Tuning a nanobody against an HPr family phosphocarrier protein

The starting design is a 121-residue nanobody that sits against its target using all three binding loops (CDR1, CDR2 and CDR3) and part of its framework. The target is an HPr family phosphocarrier protein from an Oscillospiraceae bacterium, possibly a single domain of it. All structures and effects on binding here are computed, so experiments could tell a different story.

Target sequence: MICNNKYLYKIELVTAADVLEFVRIATKCGYPVTLVNGNRRLNAKSILGVSMARAAWDEMYVETDFNCYFEFEKFIR

Starting nanobody: QVQLVESGGGLVQAGGSLRLSCAASGFTFPITEGHWYRQAPGKEREWVAAIRFGSGYTHYADSVKGRFTISRDNAKNTVYLQMNSLKPEDTAVYYCNVVVPLTRYIGIRYWGQGTQVTVSS

Backbone model:
Amino acid sequence: MICNNKYLYKIELVTAADVLEFVRIATKCGYPVTLVNGNRRLNAKSILGVSMARAAWDEMYVETDFNCYFEFEKFIR
Amino acid sequence: QVQLVESGGGLVQAGGSLRLSCAASGFTFPITEGHWYRQAPGKEREWVAAIRFGSGYTHYADSVKGRFTISRDNAKNTVYLQMNSLKPEDTAVYYCNVVVPLTRYIGIRYWGQGTQVTVSS
Repeated sequence: MICNNKYLYKIELVTAADVLEFVRIATKCGYPVTLVNGNRRLNAKSILGVSMARAAWDEMYVETDFNCYFEFEKFIR
Repeated sequence: QVQLVESGGGLVQAGGSLRLSCAASGFTFPITEGHWYRQAPGKEREWVAAIRFGSGYTHYADSVKGRFTISRDNAKNTVYLQMNSLKPEDTAVYYCNVVVPLTRYIGIRYWGQGTQVTVSS
């Protein structure tokens, strides 16, 4: 079922260590967590995908069906 | 004073059912989400299920899909977890968690004290 995307937070992952911590947090959510930039979308639980987005995208947003502000707060800009 | 009171836990045989309740009071803003978490001894707390109070949209951890049903009563600020076909691996302290908005972006989480569920074989 396509979930209503009510929560979209702009994030920044400065270091490779930030990627690891971001993916750890996303994995523990249980519900889907998506990294987006316009039409580009990838699974936020994928280290390879998030690493590629960090290297290639000029900005990133985390998208969830449930409020995850405090889970990702350290990355939210 | 903000309070979350979980109830409905207990000892049950494998294959049995329990219904957990979480009554929330003392909030000035409406609850927008209800969540259940559980924690078995020596393990990290794991997410179980969530519901949006507005739409009623739900999502479940794979380990409980088809056996557990989360629901809510908006008028009573109450979240429920109907647990069917219980297994010994469901044994844990179950925690209610609700989200209340501070802003359109920021939701504050409140946690209950937990209720023990023990499933014997």

Residues are numbered sequentially along each chain, without an antibody numbering scheme. The nanobody's Glu33, His35, Ala50, Arg52, Tyr57 and His59 gather around Phe66, on a loop of the target. CDR3 reaches the target's strand residue Tyr9 and its helical Tyr69, Phe70 and Glu71. From the framework, Trp47 rests on the target's Gly30 and Tyr31, and Glu44 forms a salt bridge with its Lys28.

Every mutation is in the nanobody, and each round is compared with the parent sequence, the best design up to that point.

Round 1. What follows from Arg52 to Val in CDR2 and Ile106 to Leu in CDR3? Prediction: the pair destabilizes the complex. In the parent, Arg52 hydrogen-bonds to the backbone of the target's Asp65 and lies against Phe66, while Ile106 touches Tyr69 and Phe70. The variant has no reliable placement, so its contacts are unknown. Valine lacks arginine's reach and hydrogen-bond donors, which may contribute.

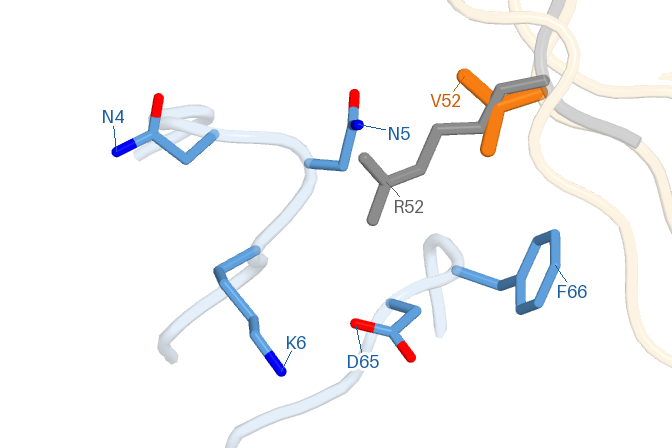
Arg52 to Val near the target's Asn5, Asp65 and Phe66, with the old side chain gray, the new one orange and target residues blue. The close-ups each come from a single predicted structure, whose polar contacts are dashed; the text follows the consensus of the predictions, so the two can differ.

Round 2. How does the design take Ala50 to Leu in CDR2 and Val99 to Thr in CDR3? Prediction: the complex is strongly destabilized, and the binding position becomes uncertain. Ala50 normally meets the target's Phe66, and Val99 meets Asn67. Leucine may crowd a spot that suits a methyl group, while threonine makes a nonpolar contact more polar.

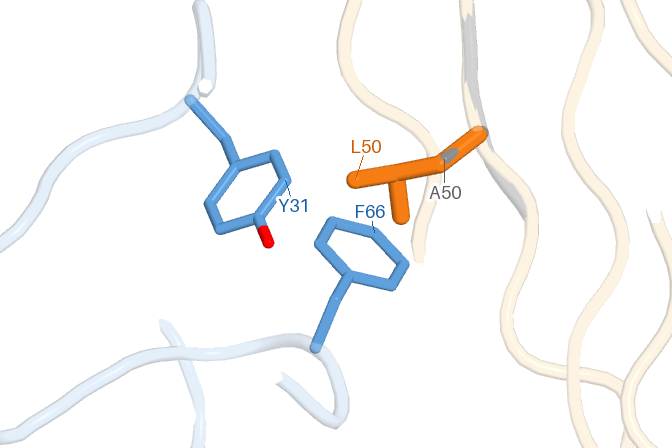
Ala50 to Leu beside the target's Tyr31 and Phe66, with the variant overlaid on the parent's pose.

Round 3. What happens with Ile106 to Leu and Ile108 to Leu, both in CDR3? Prediction: stability falls. Both isoleucines touch the target's Phe70. Leu106 keeps only Tyr69, and Leu108 makes no consistent contact. Leucine is the same size as isoleucine but branches farther from the backbone, so shape appears to matter along this helix.

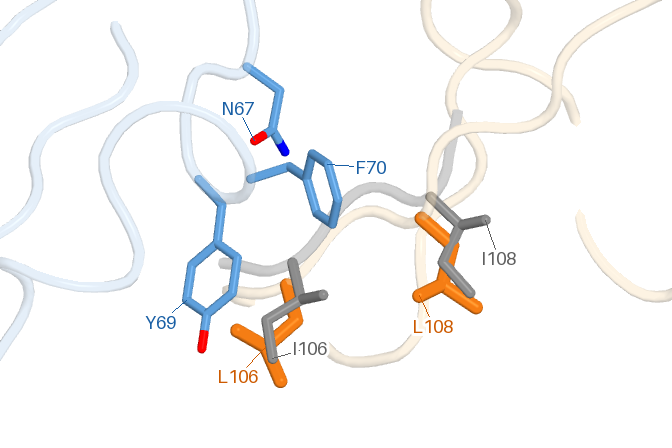
Ile106 to Leu and Ile108 to Leu near the target's Asn67, Tyr69 and Phe70.

Round 4. What do Val99 to Gln and Ile106 to Met do in CDR3? Prediction: together they destabilize the complex. Gln99 keeps its contact with the target's Asn67 and adds a hydrogen bond to it. Met106, however, holds only Tyr69, and the unchanged Ile108 also leaves Phe70. As in round 3, lost packing on that ring is a plausible cost, and the new hydrogen bond does not seem to repay it.

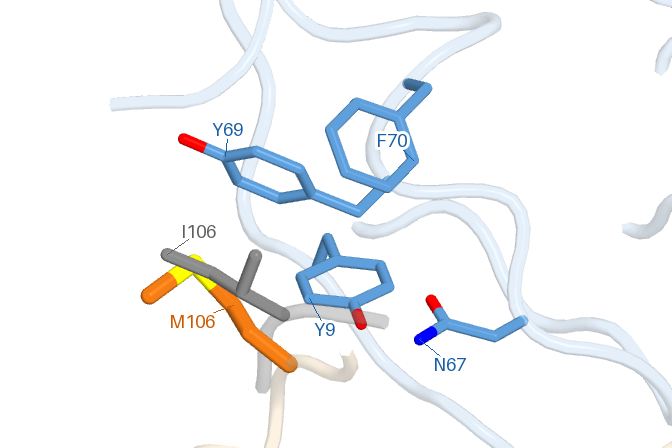
Ile106 to Met with the target's Tyr9, Asn67, Tyr69 and Phe70.

Round 5. Where do Tyr57 to Asp in CDR2 and Tyr105 to His in CDR3 lead? Prediction: to a much less stable complex, with no dependable pose. Tyr57 in the parent lies against the target's Asp65 and Phe66 and hydrogen-bonds to Asp65. Aspartate removes the ring and could repel that acidic neighbour. Tyr105 bonds to the target's Tyr9 through its backbone, which histidine could also do, so position 57 is the likelier source of trouble.

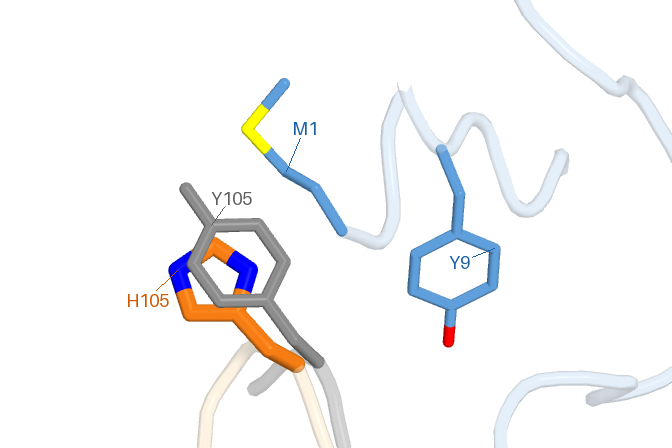
Tyr105 to His near the target's Met1 and Tyr9.

Round 6. How does CDR2 respond to Ile51 to Asp and Tyr57 to Phe? Prediction: the pair stabilizes the complex, and this variant becomes the parent sequence. Position 51 only grazes the target's Phe66, before and after. Without the hydroxyl, Phe57 gives up the hydrogen bond to Asp65 and the contact with Phe66, and lies against Asn5, Lys6 and Asp65. Arg52 gains a hydrogen bond to Asn5 and contact with Tyr7, and His35 reaches Tyr31. Meanwhile Glu33 loses its bond to Tyr7, and His59 leaves Tyr31. A better fit of CDR2 around Asn5 may explain the gain, though neither mutation is tested alone.

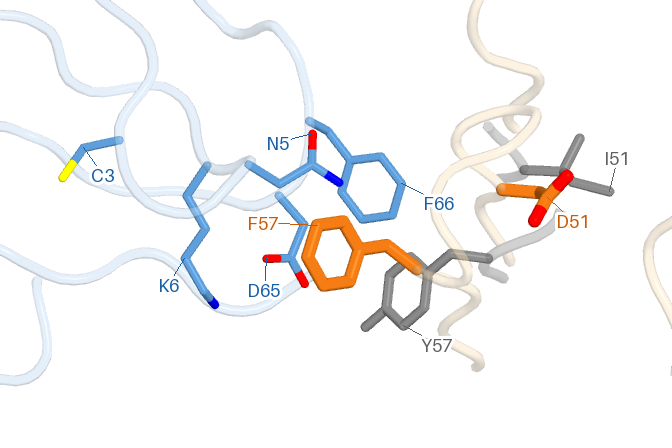
Tyr57 to Phe and Ile51 to Asp near the target's Asn5, Lys6, Asp65 and Phe66.

Round 7. What comes of His35 to Leu in CDR1 and Phe57 to Asn in CDR2? Prediction: a large loss of stability. The parent's His35 contacts the target's aromatic Tyr31 and Phe66, and Phe57 covers Asn5, Lys6 and Asp65. The variant cannot be placed with confidence, but trading two flat rings for a branched chain and a small amide plausibly spoils that packing.

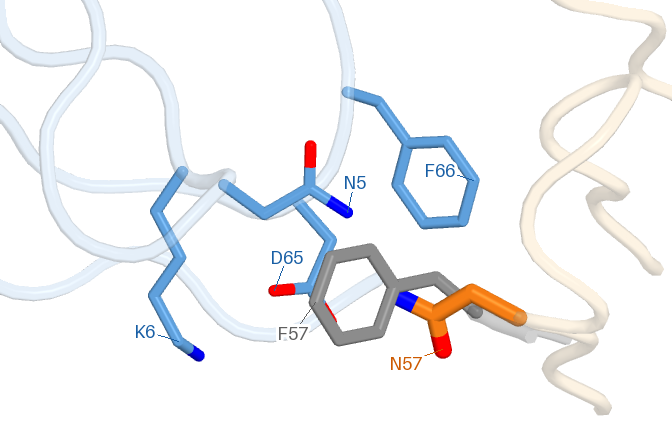
Phe57 to Asn by the target's Asn5, Lys6, Asp65 and Phe66, with the variant superimposed on the parent's pose.

Round 8. What is the effect of Gly107 to Ser and Arg109 to Asn in CDR3? Prediction: they sharply destabilize the complex and leave its arrangement unresolved. The backbone of Gly107 hydrogen-bonds to the target's Asn67, while Arg109 bonds to that residue's backbone and forms a salt bridge with Glu71. Neutral asparagine cannot supply the salt bridge, and serine may restrict a backbone shape that glycine allows.

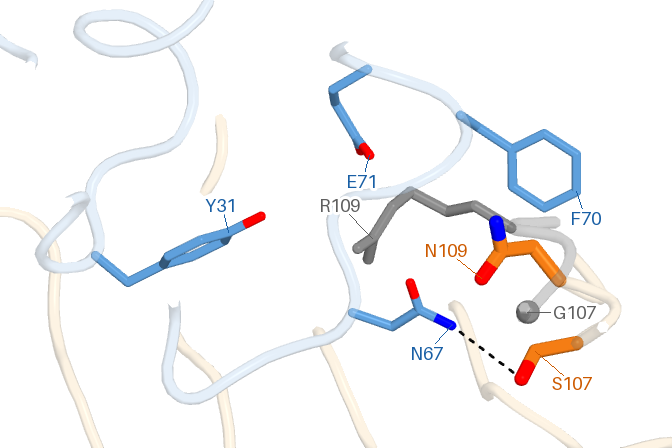
Arg109 to Asn and Gly107 to Ser near the target's Tyr31, Asn67, Phe70 and Glu71.

Round 9. How do Arg104 to Lys and Tyr105 to Ile fare in CDR3? Prediction: the complex is stabilized, and both mutations pass into the parent sequence. Arg104 rests on the target's Ile2, whereas Lys104 only brushes Ile2 and Tyr7. Ile105 does what Tyr105 does in the round 6 design, touching Met1 and Ile2 and making backbone hydrogen bonds to Tyr9 and Asn67. An aliphatic side chain is a reasonable match for those two nonpolar strand residues, but the contacts do not explain the improvement.

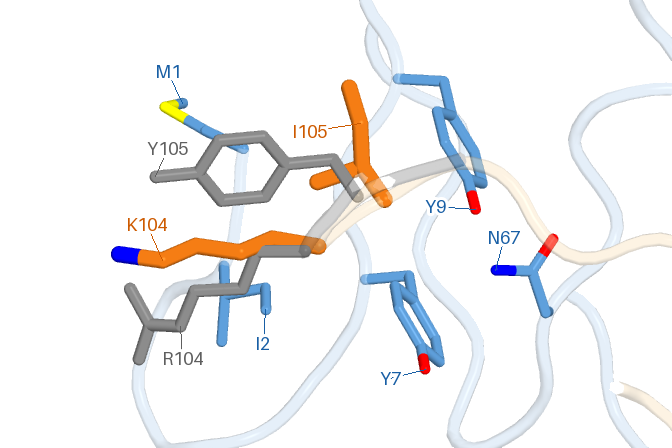
Tyr105 to Ile and Arg104 to Lys with the target's Met1, Ile2, Tyr7, Tyr9 and Asn67.

Round 10. What about His35 to Tyr in CDR1 with Phe57 to Gln in CDR2? Prediction: stability drops steeply, and no trustworthy pose emerges. Tyrosine keeps a ring at position 35 but may be too large beside the target's Tyr31 and Phe66. Glutamine lacks the broad face that Phe57 presents to Asn5, Lys6 and Asp65. Either could be responsible.

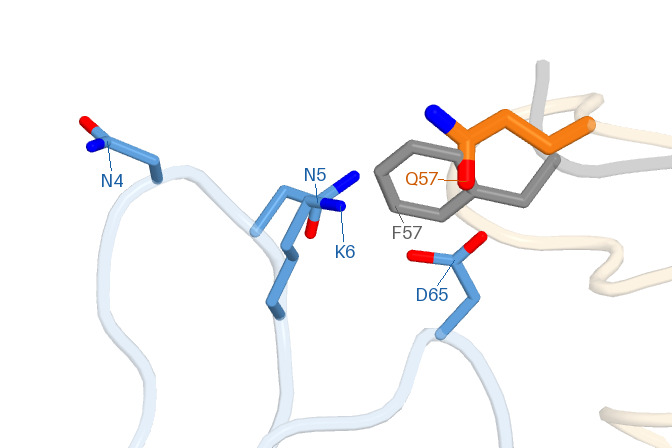
Phe57 to Gln near the target's Asn4, Asn5, Lys6 and Asp65, with the variant set onto the parent's pose.

Round 11. What do Arg52 to Asn and Phe57 to Glu bring to CDR2? Prediction: marked destabilization. Asn52 keeps the bond to the backbone of the target's Asp65 and the contact with Phe66, but loses arginine's hydrogen bonds to Asn5 and its packing on Asn5 and Tyr7. Glu57 replaces the ring's contacts with a negative charge close to Asp65. The nanobody's Ser55 gains contact with Asn5, while its Arg109 loses a bond to Tyr31. Shorter reach and charge repulsion probably both contribute.

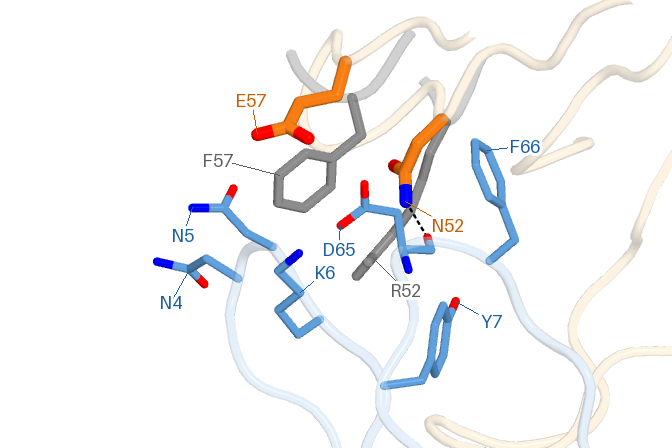
Arg52 to Asn and Phe57 to Glu near the target's Asn5, Lys6, Tyr7, Asp65 and Phe66.

Round 12. How do Ser55 to Arg and Phe57 to Ile play out in CDR2? Prediction: they greatly destabilize the complex. Ser55 scarcely reaches the target's Asn5, whereas Arg55 lies against it and hydrogen-bonds to it. Yet Ile57 retains only Asp65, and the nanobody shifts: His35 leaves Tyr31, Arg52 loses a bond to Asn5, and Ile106 leaves Phe70. One local gain seems to be outweighed by losses across the interface.

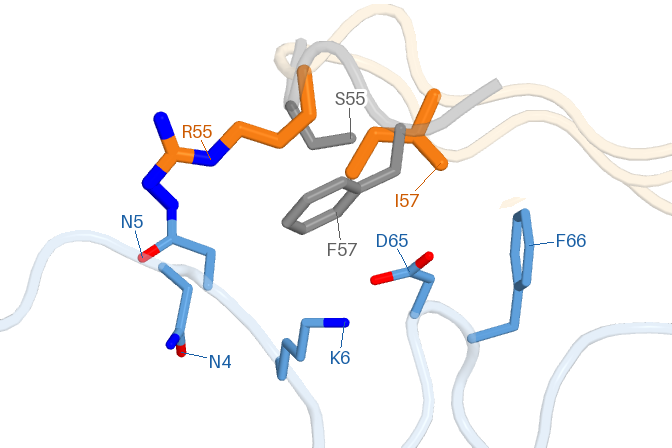
Phe57 to Ile and Ser55 to Arg near the target's Asn5, Lys6, Asp65 and Phe66.

Round 13. What results from Glu33 to Tyr in CDR1 and Ala50 to Phe in CDR2? Prediction: the complex is far less stable, and its geometry is uncertain. Both original residues touch the target's Phe66, and Glu33 also contacts Asn67 and hydrogen-bonds to its backbone. Two added rings may overfill this space, which would agree with the result for Leu50 in round 2.

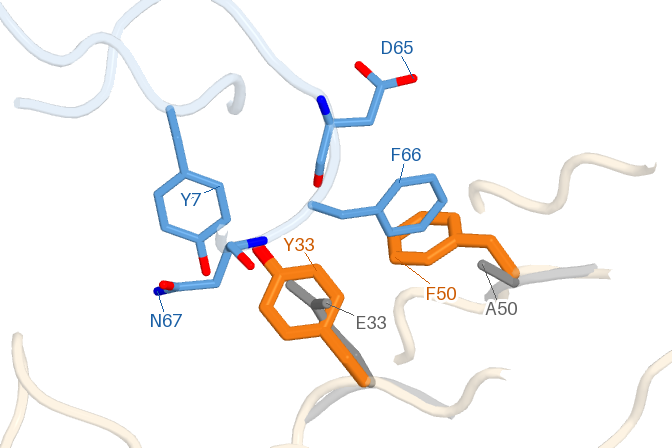
Glu33 to Tyr and Ala50 to Phe by the target's Tyr7, Asp65, Phe66 and Asn67, with the variant overlaid on the parent's pose.

Round 14. How does the nanobody handle Glu33 to Thr in CDR1 and Phe57 to Thr in CDR2? Prediction: a severe loss of stability, without a credible pose. Threonine may be too short to reach the backbone of the target's Asn67 from position 33, and too small to span Asn5, Lys6 and Asp65 from position 57.

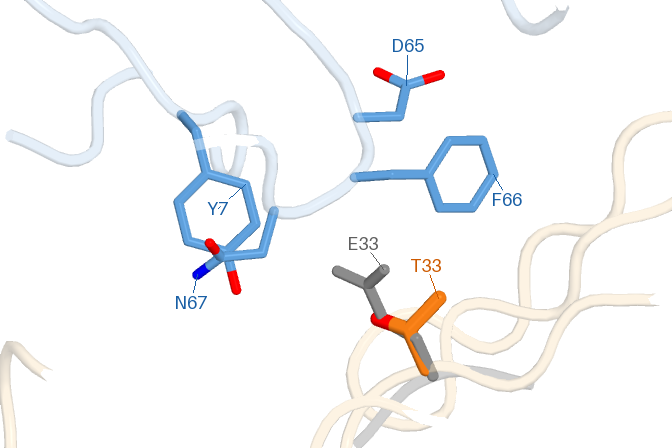
Glu33 to Thr near the target's Tyr7, Asp65, Phe66 and Asn67, with the variant superimposed on the parent's pose.

Round 15. What happens with Glu33 to Ala in CDR1 and Arg52 to Ser in CDR2? Prediction: the pair heavily destabilizes the complex, and the placement is unreliable. In the parent, these long side chains both touch the target's Phe66 and bond to the backbone on either side of it, at Asn67 and Asp65. Shortening both probably releases that loop, along with arginine's hold on Asn5 and Tyr7.

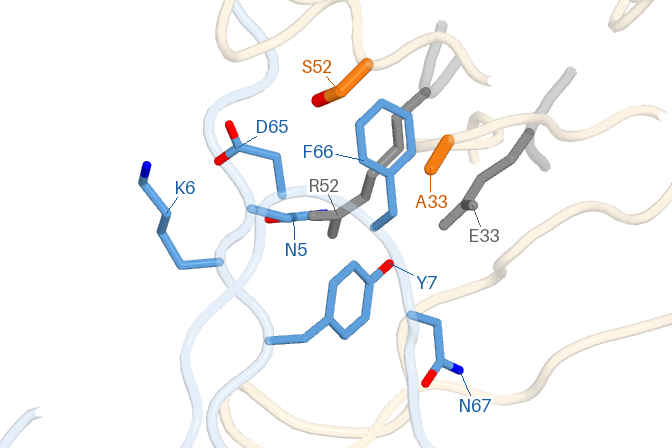
Arg52 to Ser and Glu33 to Ala near the target's Asn5, Tyr7, Asp65, Phe66 and Asn67, with the variant set onto the parent's pose.

Round 16. What follows from His35 to Val in CDR1 and Phe57 to His in CDR2? Prediction: the complex is greatly destabilized, with no clear binding position. Valine may fall short of the target's Tyr31 and Phe66. Histidine keeps a ring near Asn5, Lys6 and Asp65, though a smaller and more polar one. Since every change at position 35 comes with one at position 57, their effects cannot be separated.

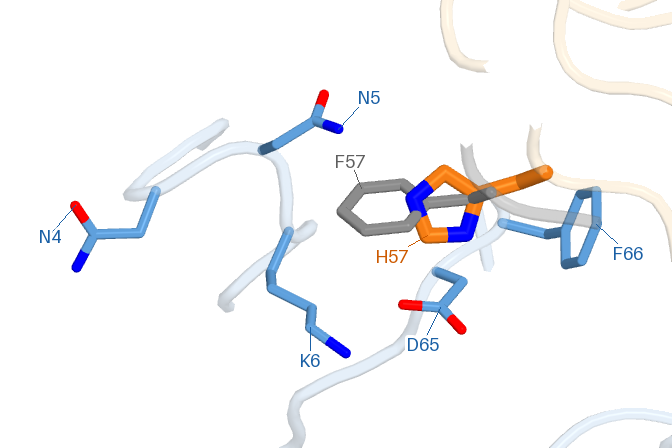
Phe57 to His near the target's Asn5, Lys6, Asp65 and Phe66.

The best design overall comes from round 9 and carries Ile51 to Asp, Tyr57 to Phe, Arg104 to Lys and Tyr105 to Ile. It is predicted to form a much more stable complex than the starting design, with moderate confidence in the modelled interface.

Final nanobody: QVQLVESGGGLVQAGGSLRLSCAASGFTFPITEGHWYRQAPGKEREWVAADRFGSGFTHYADSVKGRFTISRDNAKNTVYLQMNSLKPEDTAVYYCNVVVPLTKIIGIRYWGQGTQVTVSS

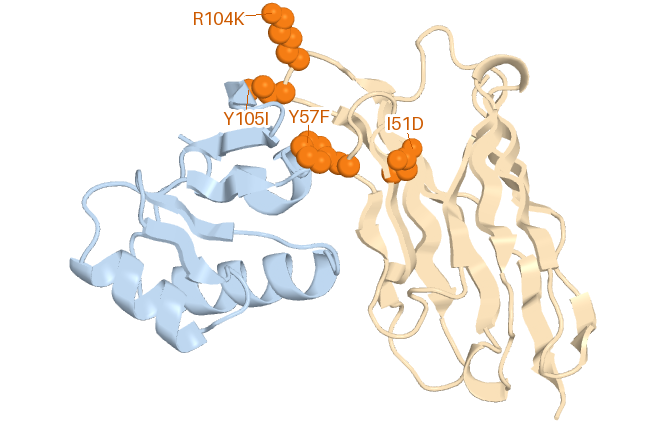
The whole final complex, with the target pale blue, the nanobody pale orange and the side chains that differ from the start as orange spheres.

What does this target want from a binder? Because the mutations come in pairs, preferences at single positions are inferences. The predictions favor a close fit around the target's loop from Asp65 to Asn67. On the nanobody, that means glutamate at 33 to bond to the loop's backbone, histidine at 35 against Tyr31 and Phe66, a small alanine at 50, and a long arginine at 52 that also reaches Asn5 and Tyr7. Position 57 does best with phenylalanine lying over the target's Asn5, Lys6 and Asp65.

In CDR3, the predictions favor isoleucine at 105, paired with lysine at 104, beside the target's Met1 and Ile2, and isoleucine at 106 against Tyr69 and Phe70. They also favor keeping Gly107 for its backbone bond to the target's Asn67, and Arg109 for its salt bridge with Glu71. They argue against bulk at 50, shorter side chains at 33 or 52, replacing His35, and small, polar or acidic residues at 57. An extra hydrogen bond appears to be a poor trade when it comes with lost packing on the target's Phe70.